# Fitting a minibinder to a phage tail assembly chaperone

A loop phenylalanine, neighboring a hydrophobic patch formed by helices, is the landmark of this site on a tail assembly chaperone protein from unclassified Caudoviricetes.

Target sequence: MIINGKEITAKPIDFNATIELNDLGGDIYSFGTKPLAALRAYLAYCEGVSAEEAGQEIEAHIIGGGGLSDLSTAFMKACDDSAFFKAMITKAKTAEKKQAKNA

Starting minibinder, 92 residues: SRRLRRFREAILRELRRFERIIERVADPGSRPSLLRAVRRAEREVERSDSFYAIARIAFNARMEVLDRSPSVLAEAARAERTSDSAAALAFV

Modelled complex:
């Protein structure tokens, strides 16, 4: 993907990635409600930069006439390819319900 | 399930807020097409029984609009800072 004139390699989302993304201010499990925070965190993760620096890059990219389609496509593909991520989203509610019943 | 239903409703609220942004700031020439894309996503969300599918449908539809409309992108970025995060709490 190309952001602010720079080609960036999309990274897979695994367990370690979700820890790093959370530290970058992107609760990626909330991408349905806060998609821009998730995209910023994912960009920061892929580059190995701070969330603030990634946000500045997104702003410069948009000011320069760029769009978010490459970033959003890369993010959604990484989510689609992650059996771990999809399992965590779909199974978290079931696990919580079983724990509550056993208490 | 009740949590899935609450999540679906929260996502539908976010999509309806996004329609209001389109109505306010999108170019009149493109507004009908942008609204149709979001409303299609709402119908797909209403029929979906999966947390991931609901989130994915809503994400993709909004990104399609944001890629096509710089004015909606600018307004959506501002609105996201104040948006309700009830759907995120449903996962906790």
């Amino acid at each position: 993907m190309i952001i602010n004139g720079k080609e960036i390699t999309a990274k897979p989302i695994d367990f370690n990635a979700t820890i790093e993304l959370n530290d970058l201010g992107g609760d990626i499990y909330s991408f349905g409600t806060k998609p821009l925070a998730a995209l910023r965190a994912y960009l920061a993760y892929c580059e190995g930069v701070s969330a603030e620096e990634a946000g500045q890059e997104i702003e410069a990219h948009i000011i320069g006439g760029g769009g978010l389609s490459d970033l959003s496509t890369a993010f959604m593909k990484a989510c689609d390819d992650s059996a771990f991520f999809k399992a965590m989203i779909t199974k978290a509610k079931t696990a919580e319900k079983k724990q509550a019943k056993n208490a | 399930s009740r949590r899935l239903r609450r999540f679906r409703e929260a996502i539908l609220r976010e999509l309806r807020r996004f329609e209001r942004i389109i109505e306010r700031v999108a170019d009149p020439g493109s507004r009908p097409s942008l609204l149709r894309a979001v409303r299609r996503a709402e119908r797909e969300v209403e029929r979906s029984d999966s947390f991931y599918a609901i989130a994915r449908i809503a994400f993709n539809a909004r990104m399609e609009v944001l890629d096509r409309s710089p004015s909606v992108l600018a307004e959506a970025a501002r609105a996201e800072r104040t948006s309700d995060s009830a759907a995120a709490l449903a996962f906790v």

That landmark, target Phe31, met Tyr52, Ala55 and Phe59 on the binder's third helix, while helices 1, 4 and 5 supplied further contacts. Each new design applied one or two swaps to the best design so far. All structures and binding changes described here were predicted by computation, not observed in experiments.

## 1. Ala88→Met

Binder Ala88, in helix 5, only grazed target Ser30 and Thr33. With methionine there, the binder was predicted to bind about equally well, and the starting design was retained.

Met88 reached target Asp27 and Tyr29, and binder Phe91 also met Tyr29. Added contact need not bring added predicted affinity, perhaps because holding a flexible side chain still has its own cost.

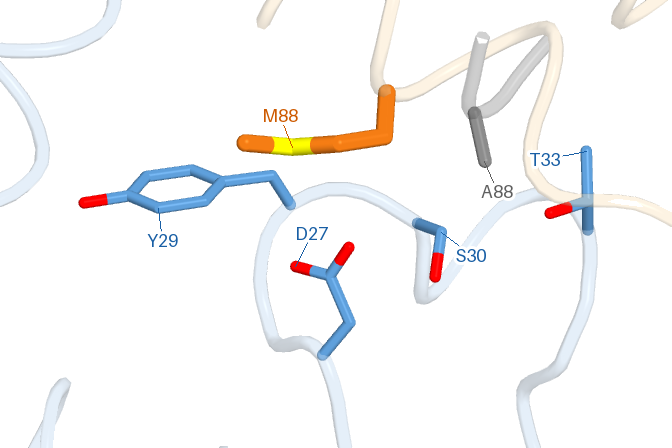
Ala88→Met, with the old side chain in gray, the new one in orange, and target Asp27, Tyr29, Ser30 and Thr33 in blue. Each close-up shows one of several predicted models, with close polar atoms joined by dashes; some don't hold up in repeat predictions, and the text doesn't count them.

## 2. Ile11→Glu + Phe59→Ile

Binder Ile11, in helix 1, rested on target Gly32, while Phe59 lay among target Phe31, Pro35, Leu39, Ser72, Phe75 and Met76. In silico, affinity declined relative to the starting design, and the pair was dropped.

The binder could not be placed reliably on the target. Either a new charge beside the loop or a smaller side chain in the hydrophobic patch could have been responsible.

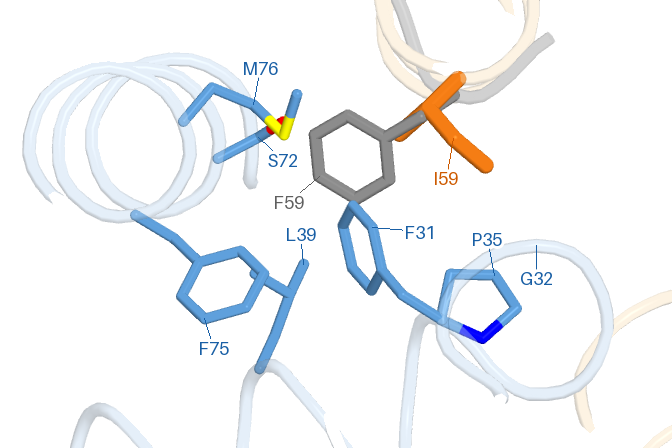
The Phe59→Ile swap among target Phe31, Gly32, Pro35, Leu39, Ser72, Phe75 and Met76.

## 3. Phe51→Met

Binder Phe51, in helix 3, leaned against target Lys93. The affinity prediction was an improvement over the starting design, so Met51 was carried forward.

Methionine kept the Lys93 contact, and binder Phe91 gained one with target Tyr29. A flexible chain may fit beside lysine more easily than a rigid ring, although the contacts offer no clear explanation.

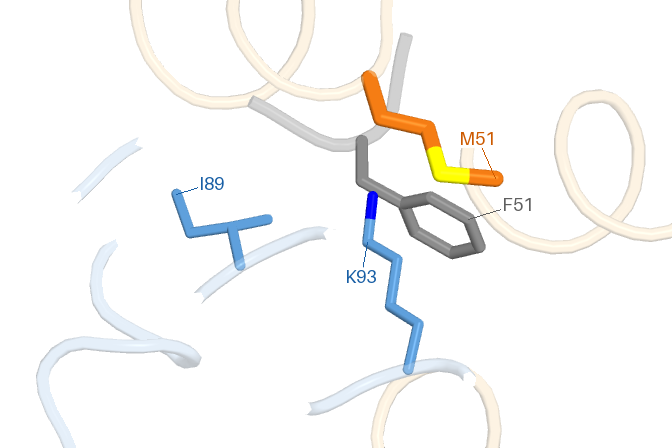
Phe51→Met beside target Ile89 and Lys93.

## 4. Met63→His

Binder Met63, in helix 3, touched target Pro35, Leu39 and Ser72. With histidine in its place, the binder was expected to bind worse than the best design so far, and methionine stayed.

His63 touched the same residues, but binder Arg62 moved its hydrogen bond from the backbone of target Gly32 to that of Thr33. Binder Arg56 and Leu73 lost packing against target Asp80 and Ile62, respectively. A polar ring probably suited this largely nonpolar surface less well.

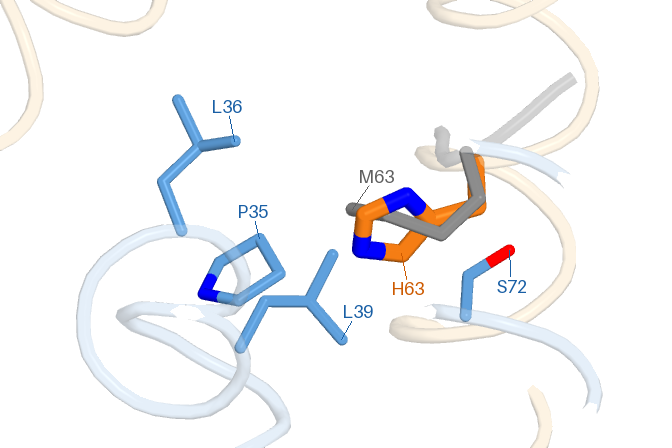
Met63→His near target Pro35, Leu36, Leu39 and Ser72.

## 5. Glu14→His

Binder Glu14, in helix 1, lay against target Thr33. The variant's computed affinity fell below that of the best design so far, and it was set aside.

His14 still met Thr33, but the binder shifted. Among the losses were Tyr52's contact with target Phe85 and Asp67's hydrogen bond to the backbone of target Leu68. A bulky ring beside the loop may have disturbed the fit farther away.

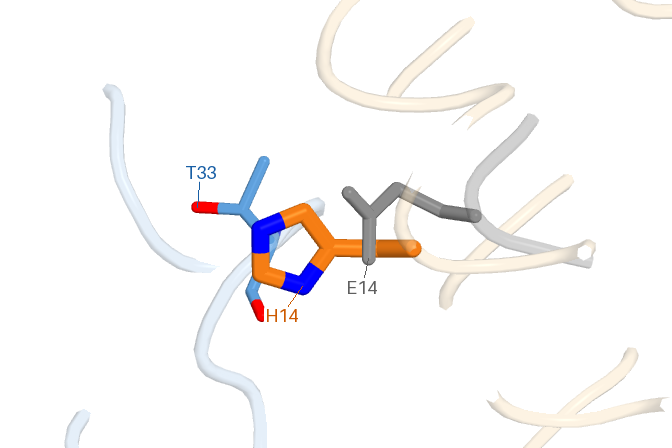
Glu14→His next to target Thr33.

## 6. Phe59→Ile

Binder Phe59, spanning the patch from target Phe31 to Phe75 and Met76, was now changed alone. The predicted result was a decline in affinity from the best design so far, so the swap was discarded.

Ile59 reached only target Phe31 and Gly32. The binder moved, gaining contacts around target Gly67 to Ser69 while its Tyr52 lost target Phe31 and Phe85. Hydrophobicity alone was apparently insufficient, since short, branched isoleucine lacks the reach of a phenyl ring.

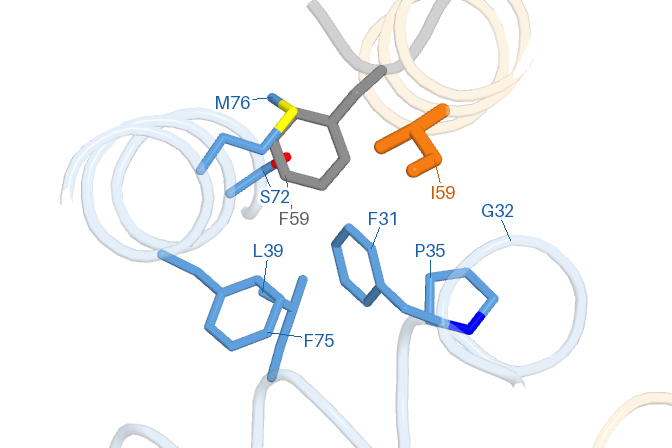
Phe59→Ile with target Phe31, Gly32, Pro35, Leu39, Ser72, Phe75 and Met76.

## 7. Phe59→Asp

The same binder ring, surrounded by target residues including Phe31, Leu39 and Phe75, was exchanged for a small acid. With this swap, the binder was predicted to bind far worse than the best design so far, and Phe59 remained.

No dependable arrangement of the complex emerged. Aspartate would probably leave the patch unfilled, and burying its charge would mean shedding water without gaining a partner.

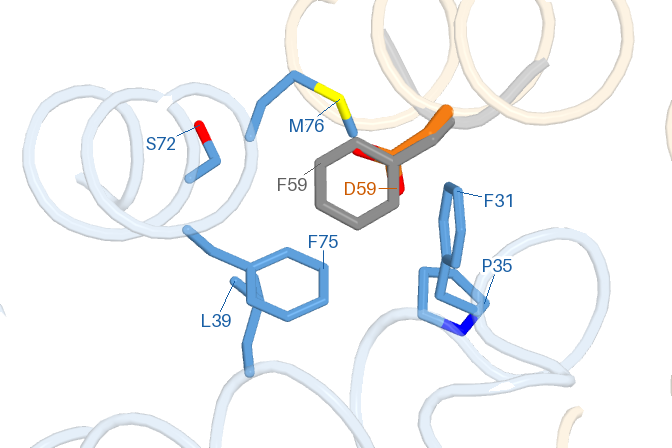
Phe59→Asp, with the variant laid onto the earlier design's pose, among target Phe31, Pro35, Leu39, Ser72, Phe75 and Met76.

## 8. Arg56→Met

Binder Arg56, in helix 3, lay along target Met76 and formed a salt bridge with target Asp80. Modelled affinity dropped relative to the best design so far, and arginine was kept.

Met56 touched target Phe31 and Met76, but the salt bridge was gone, and binder Tyr52 lost its own contact with Phe31. Arginine likely did double duty, offering a hydrocarbon stem to Met76 and a charged tip to Asp80.

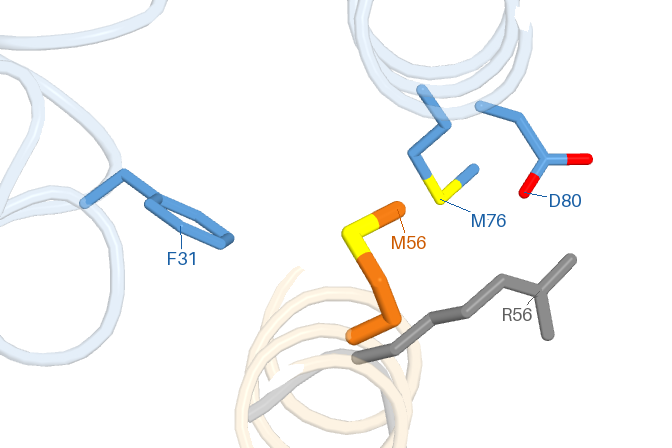
Arg56→Met beside target Phe31, Met76 and Asp80.

## 9. Glu80→Asp

Binder Glu80, in helix 4, sat against target Lys34, Pro35 and Leu36 and hydrogen-bonded to the backbone of Leu36 and Ala37. The computed verdict was weaker binding than the best design so far, and the swap was not adopted.

Binder Asp80 merely brushed target Leu36, the hydrogen bonds disappeared, and the binder shifted. Backbone NH groups at the start of a helix welcome a carboxylate, but aspartate, one methylene shorter, probably could not reach them.

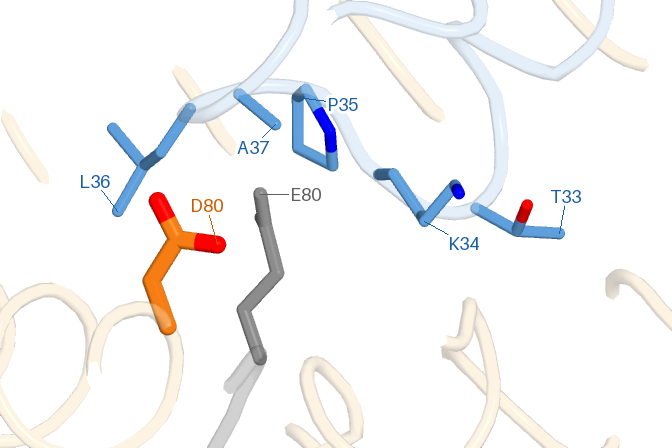
Binder Glu80→Asp along target Thr33, Lys34, Pro35, Leu36 and Ala37.

## 10. Ala55→Ile + Asp67→Ile

In binder helix 3, Ala55 touched target Phe31, and Asp67 hydrogen-bonded to the backbone of target Leu68 and Ser69. With both swaps, the binder was expected to bind far worse than the best design so far, and neither was kept.

Ile55 met target Phe31 and Ile89, while Ile67 touched Leu68 and Ser69 without hydrogen bonds. The binder repositioned, and its Tyr52, Phe59 and Met63 each lost some earlier packing. Crowding at position 55, lost polar bonds at 67, or both could explain the result.

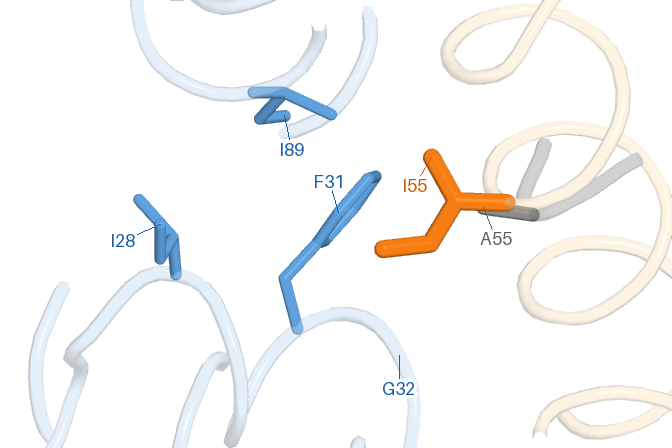
The Ala55→Ile swap near target Ile28, Phe31, Gly32 and Ile89.

## 11. Tyr52→Phe

Binder Tyr52 nestled among target Phe31, Cys79, Phe85 and Ile89 and hydrogen-bonded to the side chain and backbone of target Asp80. In silico, removing its hydroxyl lowered affinity relative to the best design so far, so tyrosine stayed.

Phe52 retained Cys79, Phe85 and Ile89 but lost Phe31 and the hydrogen bonds. The hydroxyl probably both gripped the target and oriented the ring.

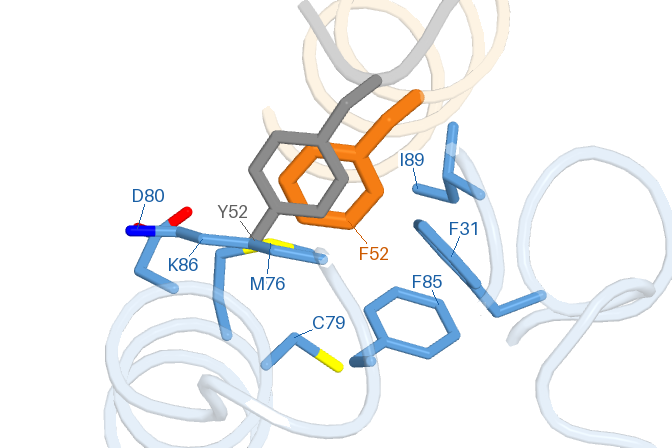
Tyr52→Phe among target Phe31, Met76, Cys79, Asp80, Phe85, Lys86 and Ile89.

## 12. Asp49→Arg + Arg68→Gln

Neither binder Asp49, in a loop, nor binder Arg68, in helix 3, had a lasting contact with the target. The prediction was a gain in affinity over the best design so far, and both swaps were carried forward.

The new residues made no persistent contact either, although binder Ser83 now touched target Lys34. The contacts do not explain the gain, and neither swap can be credited alone.

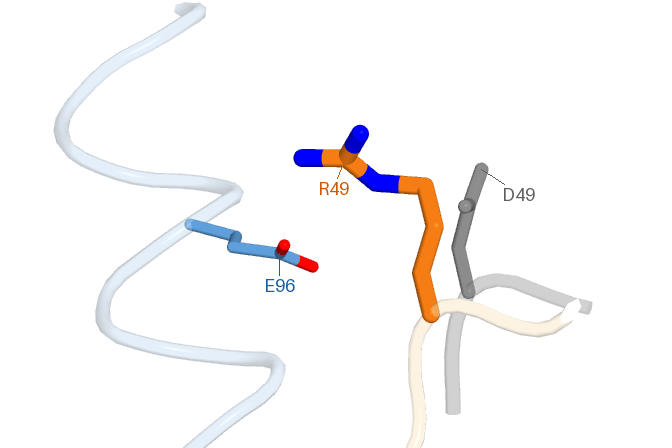
The Asp49→Arg swap with target Glu96.

## 13. Leu73→Glu

Binder Leu73, in helix 4, rested against target Leu36, Ile62 and Leu68. Given glutamate there, the binder was predicted to bind less well than the best design so far, and leucine was retained.

Glu73 only skimmed Ile62 and Leu68, and the binder shifted. Contacts gained elsewhere, including binder Tyr52 with target Lys86, apparently could not offset placing a charge against hydrocarbon side chains.

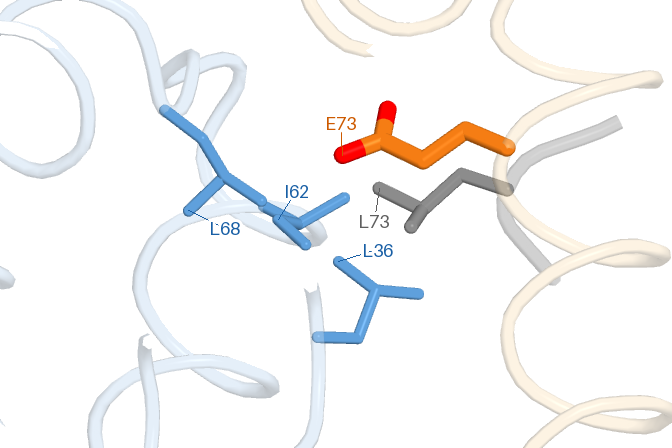
Leu73→Glu facing target Leu36, Ile62 and Leu68.

## 14. Phe59→Glu + Ala77→Phe

Binder Phe59 covered the hydrophobic patch beside target Phe31, whereas Ala77, in helix 4, scarcely reached target Leu36. Computed affinity fell far below that of the best design so far, and the pair was discarded.

The binder's placement was too uncertain to assign contacts. The result resembled that of aspartate at position 59, making the acid a likely cause, but a clash from Phe77 could not be excluded.

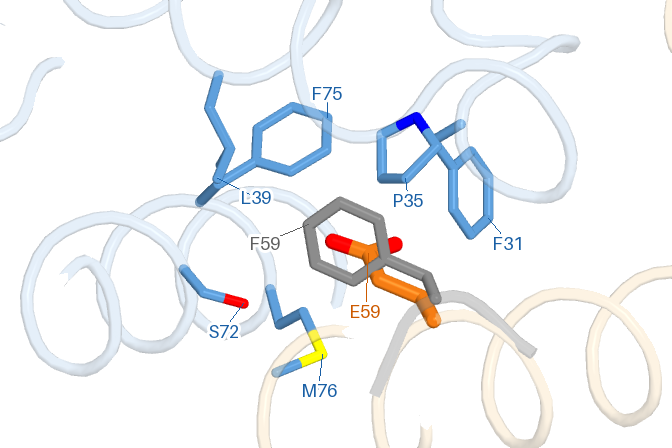
The Phe59→Glu swap among target Phe31, Pro35, Leu39, Ser72, Phe75 and Met76.

## 15. Glu14→Ser

Binder Glu14 still rested on target Thr33. The modelled outcome for serine was higher affinity than the best design so far, and Ser14 was carried forward.

Serine kept the Thr33 contact as the binder settled differently. Binder Tyr52, Ala58 and Arg62 gained packing against target Lys86, Gly32 and Thr33, respectively, while Ser83 left target Lys34. Taken with the histidine result, this suggests that small size mattered more than removing the charge, perhaps by letting the loop approach helix 3.

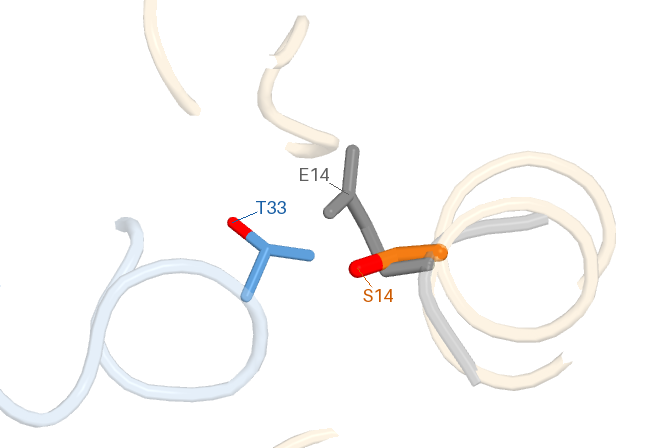
Glu14→Ser beside target Thr33, with the old binder laid onto the new pose.

## 16. Ala55→Gly

The methyl group of binder Ala55 lay against target Phe31. With that group removed, the binder was predicted to bind better than the best design so far, and Gly55 was kept.

Glycine made only glancing contact with target Phe31 and Gly32, but binder Arg3 reached target Ala92 and Met51 reached target Ile89. Although glycine usually destabilizes helices, the extra room may have allowed a closer fit. That reading agrees with design 10, though isoleucine was never tested alone here.

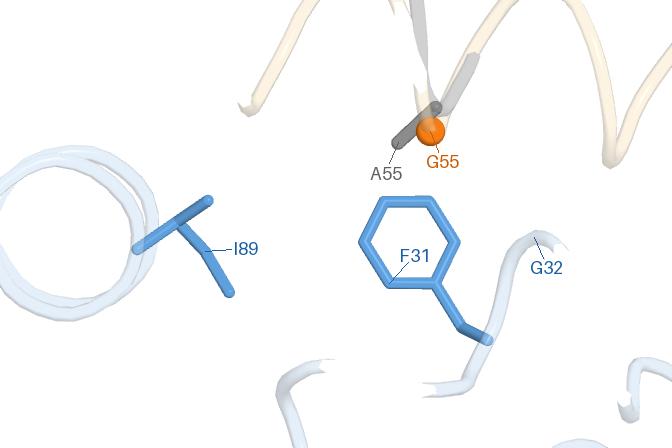
Ala55→Gly near target Phe31, Gly32 and Ile89.

## What this target wants from a binder

The best design overall carried Glu14→Ser + Asp49→Arg + Phe51→Met + Ala55→Gly + Arg68→Gln. It was predicted to bind far better than the starting design, with a confidently modelled interface.

Final sequence: SRRLRRFREAILRSLRRFERIIERVADPGSRPSLLRAVRRAEREVERSRSMYAIGRIAFNARMEVLDQSPSVLAEAARAERTSDSAAALAFV

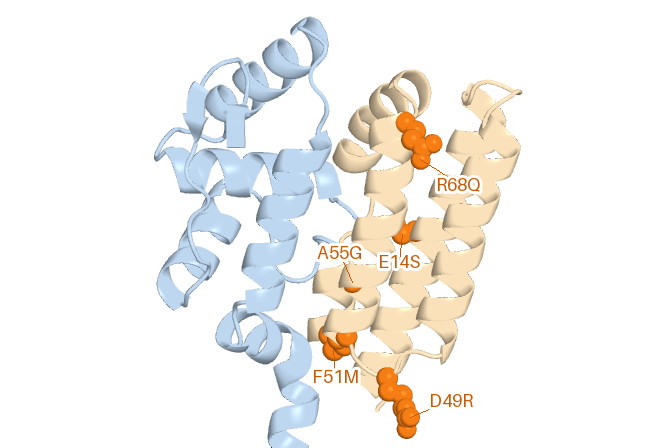
The whole final complex, with the target in pale blue, the binder in pale orange, and side chains that differ from the start as orange spheres.

The predictions favor an interface built on binder helix 3. Position 59 calls for a large aromatic ring on the patch beside target Phe31, supported by a flexible nonpolar side chain at 63. Tyrosine at 52 and arginine at 56 combine packing with polar bonds to target Asp80. On helix 4, the preferences are a hydrophobic residue at 73 and a glutamate at 80, long enough to reach the backbone of target Leu36 and Ala37.

Around these anchors, the predictions favor small residues at binder positions 14 and 55, facing the target's Phe31 to Thr33 loop, and methionine at 51. Arg49 and Gln68 are supported only as a pair. The changes to avoid are acids against the hydrophobic surfaces, bulk beside that loop, and conservative-looking swaps that remove an anchor's hydroxyl or shorten its reach.